# Designing a minibinder for a Triparma trafficking protein particle complex subunit

The target is a trafficking protein particle complex subunit from Triparma.

Target sequence: MSYLSLLITSRSGGLIFHTPLSPHTPPLQTNDWLRIGSTFHSLIAISKTATPTTTKEGITKVTCDNINISILSTPTGIKFYLVSDANVTNPPLNEIYAAWSDWVLKNPFYEIDMPVRGERFRREVERICGYTR

Starting binder: DFKKNKKIIKKIAEKLAPLITKIMKMFGGKGTFKITFTNSDSNPNRIIIRALQRVIKILSYRIRIRK

Backbone model:
């Protein structure tokens, strides 16, 4: 039905981006989001001890009765966490990753939005996730 | 050895469950937790992964009733 938040962490587990995706997203403080990001990082690291082979296997989803968390791990170690209600069955993480590549990783030809680069990405994520304000 | 794997799986689950609980509490999560791995049904580690999922469900229930 609806998305709550997108979080993106660096290879080292630092929170490099967060946006709410609903008016119902908990209005947590910056430190809380930082702690959530580091907790996700720890979760992924510990889960890899269950599959110690050299495969690229890892947790892709964490759910409970009312919440779904979908996880996209990229080859560079950046990780995307899309938090939604449990009704979301096909989260658009690949589209979000493509938007990240387009608006964050690739320098715009004219450098027109350096201070707003995260803002353009945020608007694209909102469009992809259907968040209308 | 299956018995050895059960012990390791339990230790991993005991570390994962509190982390999942912390995250889910921030979002108002309720009920029992489930984790999913890449290609869980076709994964060569699927027996271990399903055992881990089961232990996490049991541990998430214990954590909730301790509240």
């Amino acid at each position: 039905m609806s998305y709550l938040s997108l979080l993106i962490t660096s290879r080292s587990g630092g929170l490099i981006f967060h946006t709410p995706l609903s008016p119902h997203t908990p209005p947590l403080q910056t430190n809380d989001w930082l702690r959530i990001g580091s907790t996700f990082h720890s979760l992924i690291a510990i889960s890899k001890t269950a599959t110690p082979t050299t495969t690229k296997e890892g947790i892709t989803k964490v759910t409970c009765d009312n919440i779904n968390i979908s996880i996209l791990s990229t080859p560079t170690g950046i990780k995307f966490y899309l938090v939604s209600d449990a009704n979301v069955t096909n989260p658009p993480l690949n589209e979000i990753y493509a938007a990240w590549s387009d608006w964050v990783l690739k320098n715009p030809f004219y450098e027109i939005d350096m201070p707003v680069r995260g803002e353009r990405f945020r608007r694209e994520v909102e469009r992809i996730c259907g968040y209308t304000r | 050895d299956f018995k050895k794997n059960k012990k390791i799986i339990k230790k991993i689950a005991e570390k994962l469950a509190p982390l999942i609980t912390k995250i889910m509490k921030m979002f108002g999560g309720k009920g029992t937790f489930k984790i999913t791995f890449t290609n869980s049904d076709s994964n060569p580690n699927r027996i271990i992964i399903r055992a881990l999922q089961r232990v996490i469900k049991i541990l998430s229930y214990r954590i909730r009733i301790r509240k």

All structures and binding outcomes described here are computational predictions, with nothing measured in the lab.

## 1. What does F27M+G29N+L52V do?

In the starting binder, our baseline, Phe27 ends the first helix against target Pro26, Trp33, Ile36 and Val83. Loop residue Gly29 and second-helix Leu52 only graze the target. With these replacements, computed binding goes down sharply.

The binder adopts a different pose. Met27 meets target Leu4, Pro26 and Ile67, Asn29 hydrogen-bonds to target Asn66, and Val52 touches target Leu43. Losing the ring may unseat the helix, though any of the replacements could contribute.

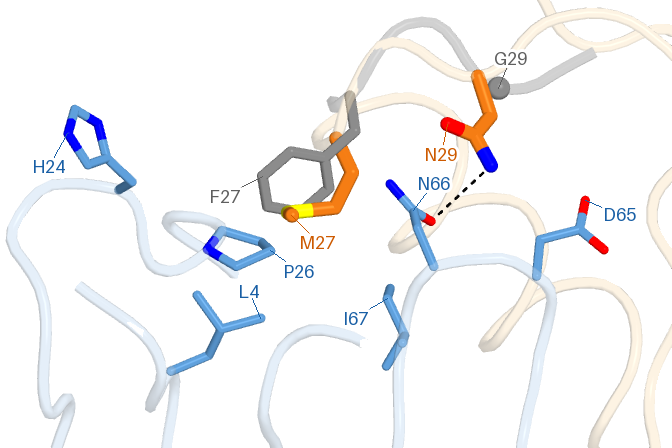
F27M and G29N near target Leu4, Pro26, Asn66 and Ile67, with the old binder overlaid on the new pose, old side chains gray, new ones orange and target residues blue. In every panel, a dashed line is a polar contact in that particular model; the description keeps to bonds found in a majority of the models.

## 2. How does K34R fare?

The binder's Lys34 lies in a strand and pairs its backbone with target Thr63. Predicted binding is about the same with arginine. The pairing persists, and it probably matters little which positive side chain rides above it.

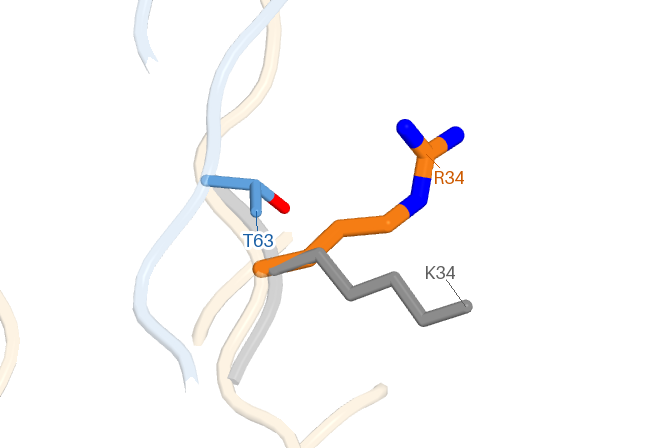
K34R beside target Thr63.

## 3. What happens with I23T?

Ile23, on the binder's first helix, rests against target Thr39 and Phe40. This mutant underperforms in silico. Thr23 keeps only Phe40, while binder Leu19 loses target Leu43 and binder Ile20 loses target Val62. A smaller, more polar side chain seems to loosen the surrounding hydrophobic packing.

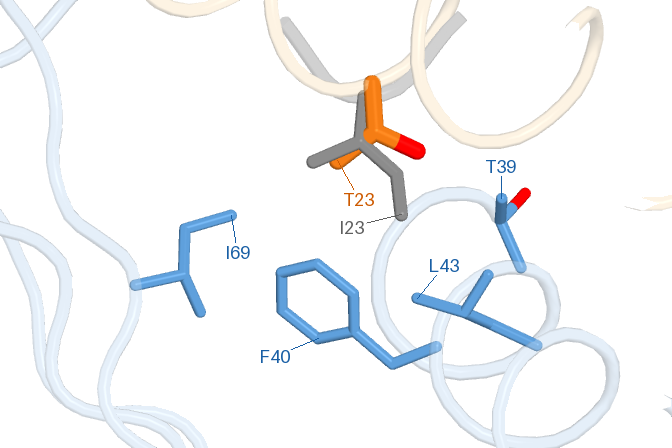
I23T with target Thr39, Phe40 and Leu43.

## 4. What is the effect of G31P?

Gly31, in the loop after the binder's first helix, just brushes target Asp65. Proline here is predicted to diminish binding greatly, and no reliable pose emerges. The loop may need a backbone shape that glycine allows and proline's ring forbids.

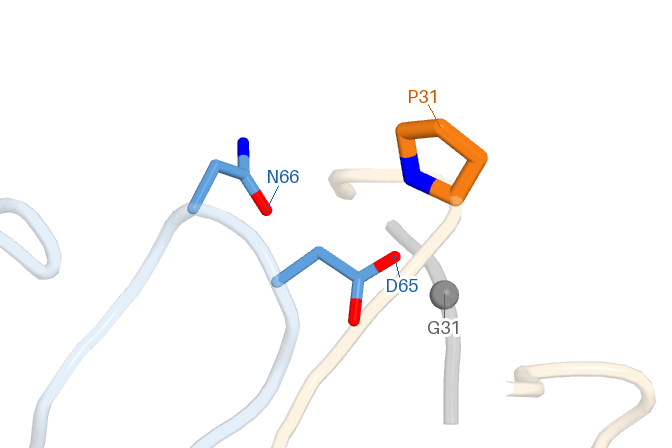
G31P near target Asp65 and Asn66, placed on the baseline's pose.

## 5. What about M26H?

Near the end of the binder's first helix, Met26 touches target Leu28, Asp32 and Ile36. Computed binding hardly moves. His26 gives up Asp32 but still covers Leu28 and Ile36, which apparently suffices.

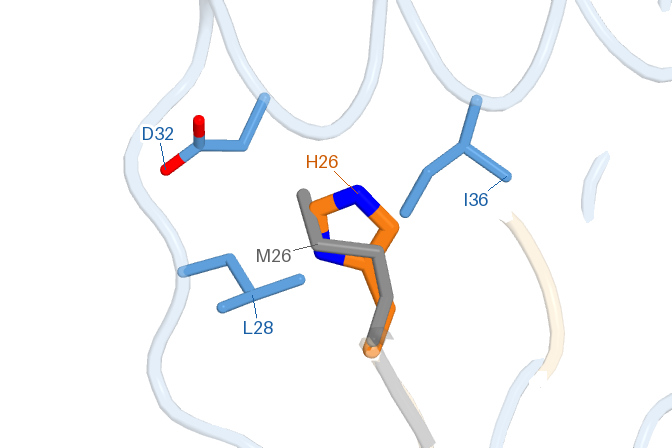
M26H with target Leu28, Asp32 and Ile36.

## 6. Does K30L make a difference?

The binder's loop residue Lys30 leans on target Asn66, and its backbone hydrogen-bonds to both Asp65 and Asn66. The mutant is level with the baseline by the score. Leu30 preserves all these contacts, suggesting that the backbone matters more here than the charge.

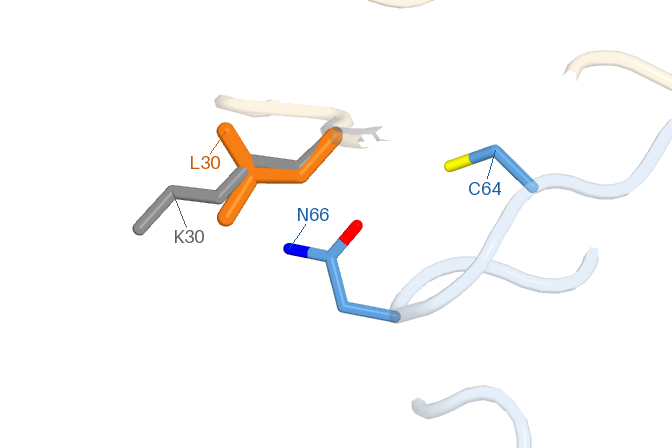
K30L beside target Cys64 and Asn66.

## 7. How does I12E+T32K+F37A compare?

On the binder's first helix, Ile12 contacts target Thr49 and Ala50. Thr32 skims the target from a loop, and Phe37, just past the strand, lies against target Ser47, Gly58 and Ile59. Predicted binding is weaker.

Glu12 moves to target Ile46, Lys32 stays peripheral, and Ala37 scarcely reaches the target. Stripping hydrophobic bulk from positions 12 and 37 is a plausible cause, though their shares can't be separated.

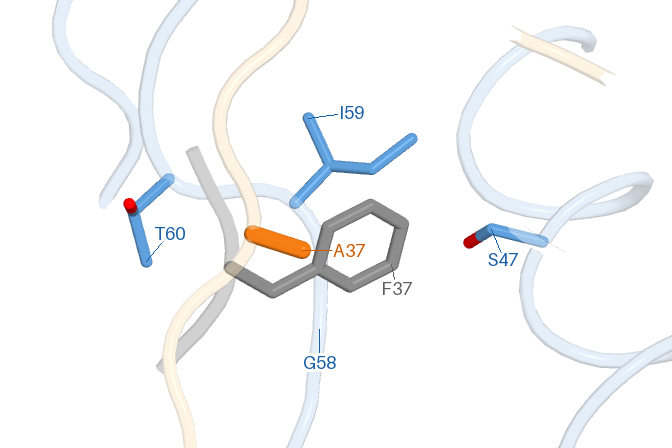
F37A with target Ser47, Gly58, Ile59 and Thr60.

## 8. What comes of M24W+M26L+G29T?

Met24 reaches from the binder's first helix into a pocket of target Val62, Thr63, Cys64, Ile67 and Ile69. Binder Met26 covers target Leu28, Asp32 and Ile36, while Gly29 makes only glancing contact. The mutant is far inferior by the score and has no dependable pose. Tryptophan may overfill the pocket, or threonine may strain the loop.

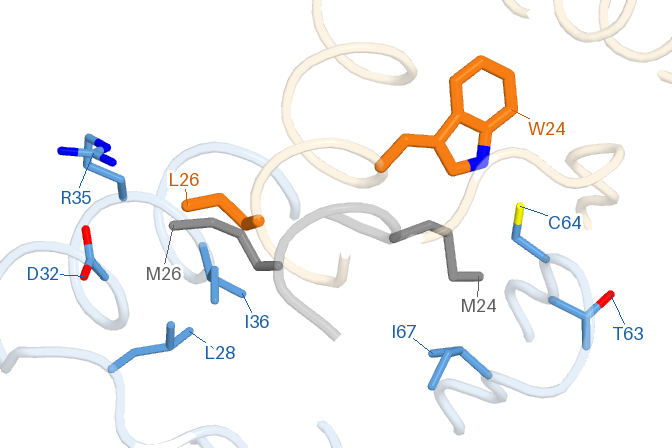
M24W and M26L near target Leu28, Ile36, Cys64 and Ile67.

## 9. Where does K30P+P44V+N45V lead?

The binder's Lys30 bonds through its backbone to target Asp65 and Asn66. In the second helix, Pro44 is only loosely near target Glu57, while Asn45 hydrogen-bonds to it and touches target Thr51. Computed binding goes down steeply, leaving no trustworthy pose.

Since leucine is tolerated at position 30, any harm from proline there probably comes from its rigid backbone and missing amide hydrogen. Valine also cannot supply Asn45's side-chain hydrogen bond.

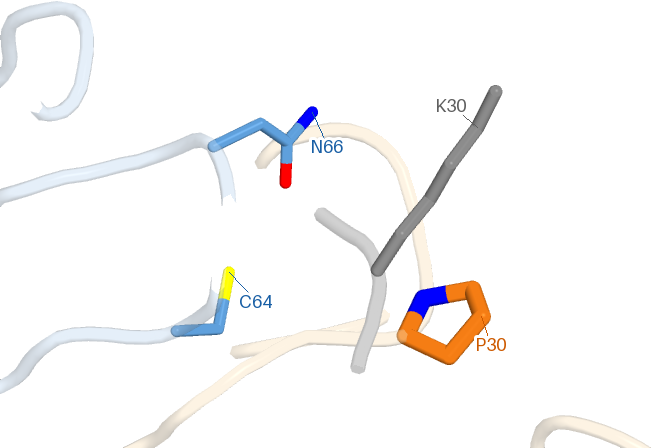
K30P near target Cys64 and Asn66, placed on the baseline's pose.

## 10. What does L16F+F33N+K34M change?

Leu16, on the binder's first helix, sits against target Leu43, Ile46 and Ser47. Binder Phe33 covers target Cys64 from the loop, and Lys34 pairs with target Thr63. This combination is predicted to diminish binding severely.

The pose shifts. Phe16 trades target Ser47 for Thr39 and Ser42, Asn33 turns to hydrogen-bond with target Asp65, and Met34 loses the strand pairing. The bulkier Phe16 may push the helix out of place, but it is not tested alone.

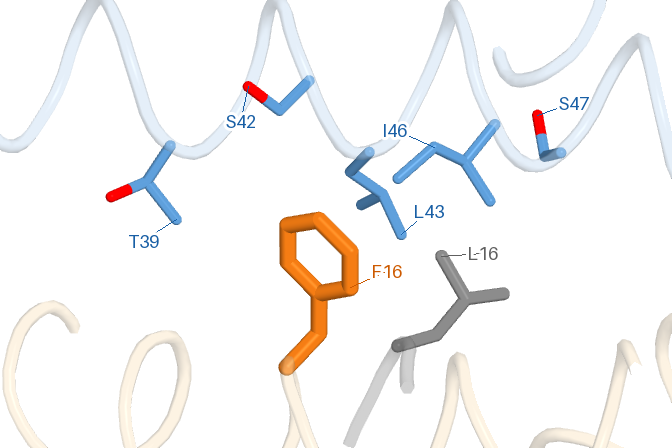
L16F with target Thr39, Ser42, Leu43, Ile46 and Ser47.

## 11. How does F27Y+F37L+L52S perform?

The binder's Phe27 nestles among target Pro26, Trp33, Ile36 and Val83, and its Phe37 meets target Ser47, Gly58 and Ile59. Binder Leu52 is marginal to the interface. Predicted binding is much weaker.

In a shifted pose, Tyr27 hydrogen-bonds to target Ser5 but leaves Trp33 and Ile36. Leu37 retains only target Ile59, and Ser52 has no lasting contact. The new hydrogen bond seemingly cannot repay the disturbed packing.

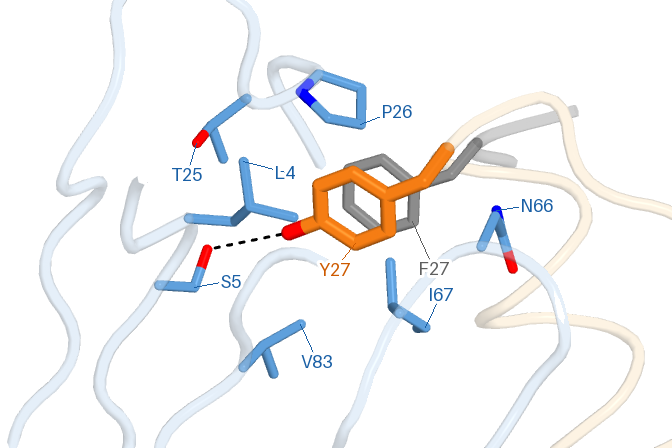
F27Y near target Leu4, Ser5, Pro26 and Val83, with the old binder overlaid on the new pose.

## 12. What does F37L do alone?

This time the only replacement is at binder Phe37, which touches target Ser47, Gly58 and Ile59. Computed binding goes down. Leu37 keeps Gly58 and Ile59 but misses Ser47, and binder Asn43 loses its hydrogen bond to target Glu57. The ring's reach appears to count, beyond simply being hydrophobic.

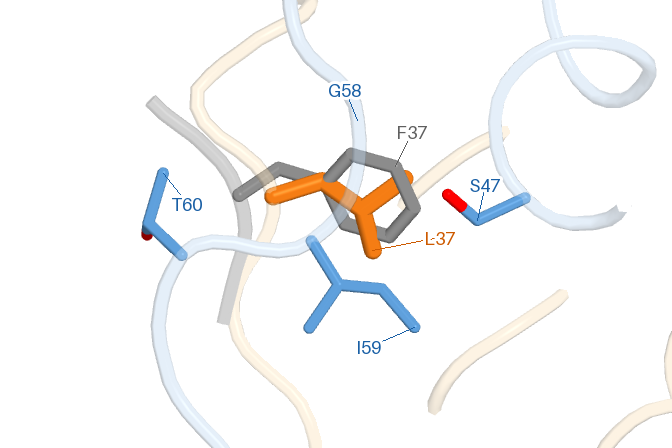
F37L with target Ser47, Gly58 and Ile59.

## 13. What happens with M24R?

The binder's Met24 occupies the pocket lined by target Val62, Cys64, Ile67 and Ile69. The arginine mutant underperforms badly in silico, with no credible pose. Burying a charge among these nonpolar side chains is probably too costly.

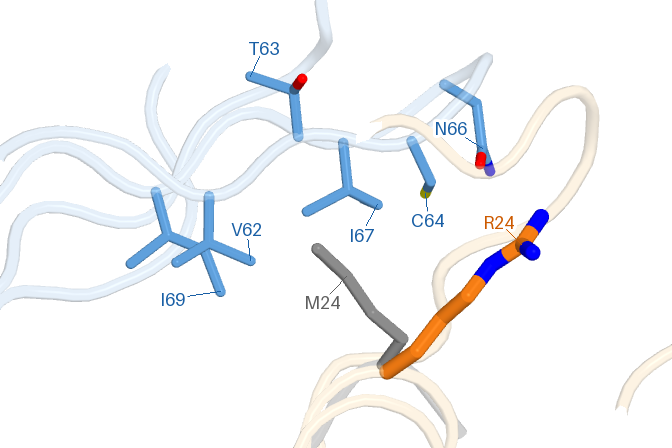
M24R near target Val62, Cys64, Ile67 and Ile69, placed on the baseline's pose.

## 14. How does I12E+K34R+F37A fare?

In the baseline, Ile12 touches target Thr49 and Ala50, Lys34 pairs with target Thr63, and Phe37 meets target Ser47, Gly58 and Ile59. The mutant is inferior by the score.

As in mutant 7, Glu12 moves to target Ile46 and Ala37 makes little contact, while Arg34 keeps the pairing. Because K34R is neutral alone, the shared I12E+F37A pair is the likely cause.

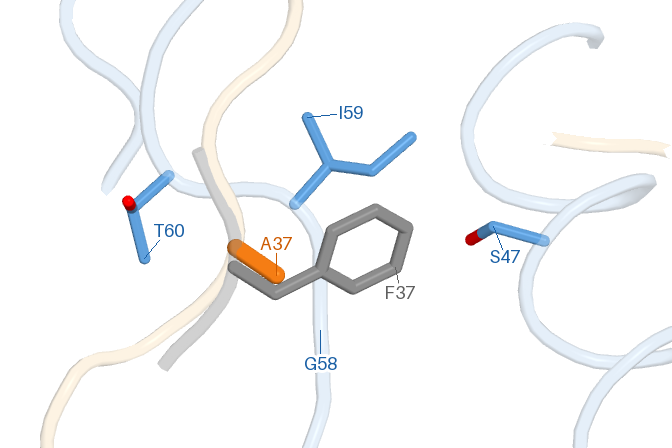
F37A beside target Ser47, Gly58, Ile59 and Thr60.

## 15. What is the effect of M24S+K30Q+I48T?

Binder Met24 fills the pocket around target Val62 and Ile67, Lys30 holds target Asp65 and Asn66, and second-helix Ile48 grazes target Ala50. Computed binding goes down a long way.

Ser24 hydrogen-bonds to target Asp65 and Asn66 but keeps only Cys64 from the pocket. Gln30 loses target Asn66, and Thr48 remains marginal. The emptied pocket is a likely contributor.

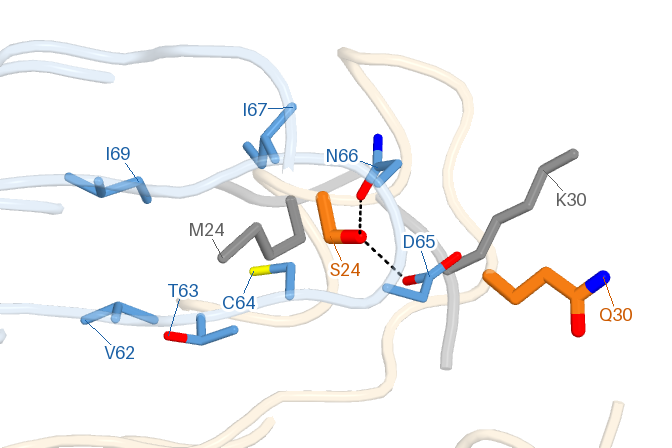
M24S and K30Q with target Val62, Cys64, Asp65, Asn66 and Ile67.

## 16. What about I20W+F27A+K30I?

On the binder's first helix, Ile20 contacts target Leu43 and Val62, and Phe27 sits by target Trp33, Ile36 and Val83. Binder Lys30 bonds to target Asp65 and Asn66. Predicted binding is far weaker, and the pose is uncertain. Crowding at position 20 and a cavity at 27 are both possible explanations.

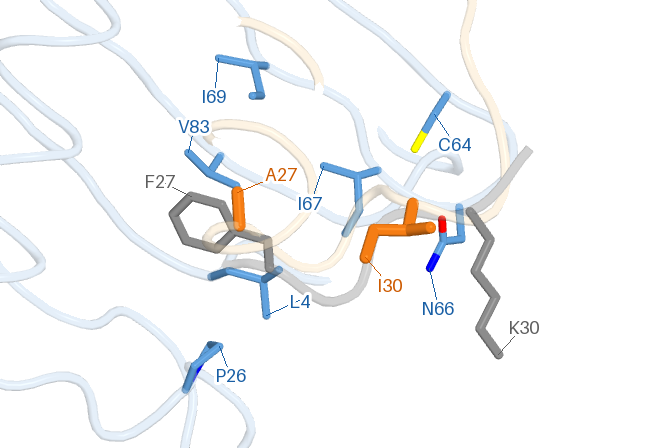
F27A and K30I near target Pro26, Asn66 and Val83, placed on the baseline's pose.

## 17. Does T36E make a difference?

Thr36, in the binder's strand, pairs its backbone with target Thr60 and Lys61 and rests against the lysine. This replacement is predicted to boost binding, and the mutant becomes the baseline.

Glu36 keeps the pairing and the Lys61 contact. Binder Lys34 now also leans on target Thr63, and binder Asn45 on target Pro52. A negative charge beside Lys61 may help, although no salt bridge appears in the model.

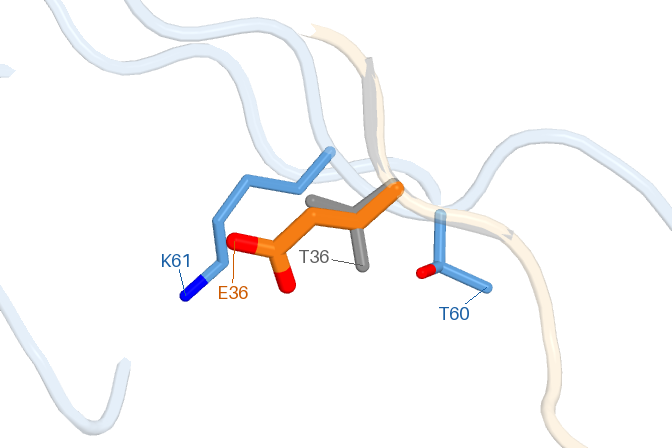
T36E with target Thr60 and Lys61.

## 18. What does M24L+T38P+P44R do?

In the baseline, now carrying Glu36, Met24 fills the pocket of target Val62, Thr63, Cys64, Ile67 and Ile69. Loop residue Thr38 touches target Glu57 and pairs its backbone with target Gly58, while Pro44 has no lasting contact. The mutant outperforms the baseline in silico, so all three replacements are kept.

Leu24 holds target Val62, Cys64 and Ile67. Pro38 gives up the Gly58 bond but rests on target Glu57 and Thr60, and Arg44 stays clear of the interface. Binder Ile35 moves from target Val62 to Ile59. Leucine keeps the pocket hydrophobic and proline may stiffen the loop, but the contacts don't reveal which replacement brings the gain.

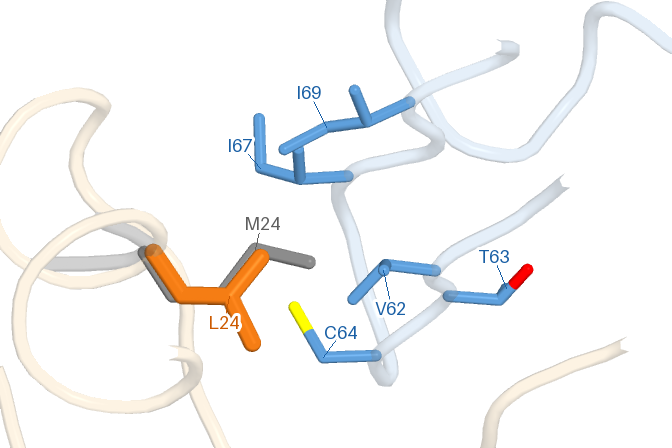
M24L with target Val62, Cys64, Ile67 and Ile69.

## What this target wants from a binder

The best design carries M24L+T36E+T38P+P44R. Its interface is confidently modelled, and its predicted binding is much stronger than the starting binder's.

Final binder: DFKKNKKIIKKIAEKLAPLITKILKMFGGKGTFKIEFPNSDSNRNRIIIRALQRVIKILSYRIRIRK

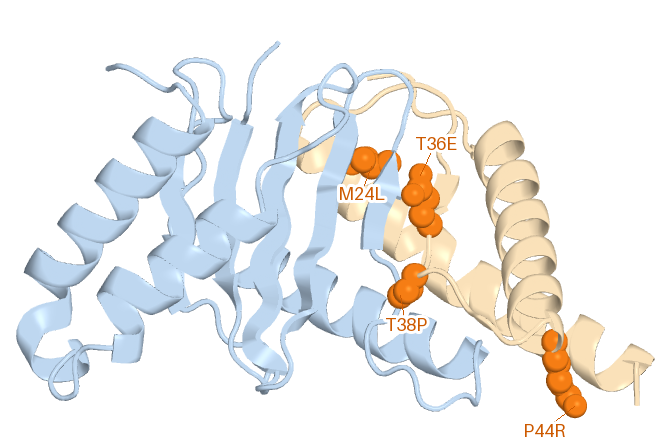
The final complex, with the target pale blue, the binder pale orange and side chains that differ from the start as orange spheres.

The predictions favor a hydrophobic helix face, with binder Leu16, Leu19, Ile20 and Ile23 along the target's helix from Thr39 to Ser47. Binder position 24 suits leucine or methionine against target Val62, Cys64 and Ile67. Phenylalanine is favored at 37, by target Ser47 and Ile59, and apparently at 27, by target Trp33 and Val83, although 27 is never changed alone.

Backbone hydrogen bonds carry much of the rest, joining the binder's loop to target Asp65 and Asn66 and its strand to target Thr60, Lys61 and Thr63. Glutamate is favored at binder position 36, beside target Lys61, while positions 26, 30 and 34 allow some variation.

The predictions argue against arginine at binder position 24, threonine at 23, a smaller side chain at 37 and proline at 31. Evidence from combined replacements also cautions against tryptophan or serine at 24, proline at 30 and extra bulk at 16 or 20. In these models, new hydrogen bonds do not make up for lost hydrophobic packing.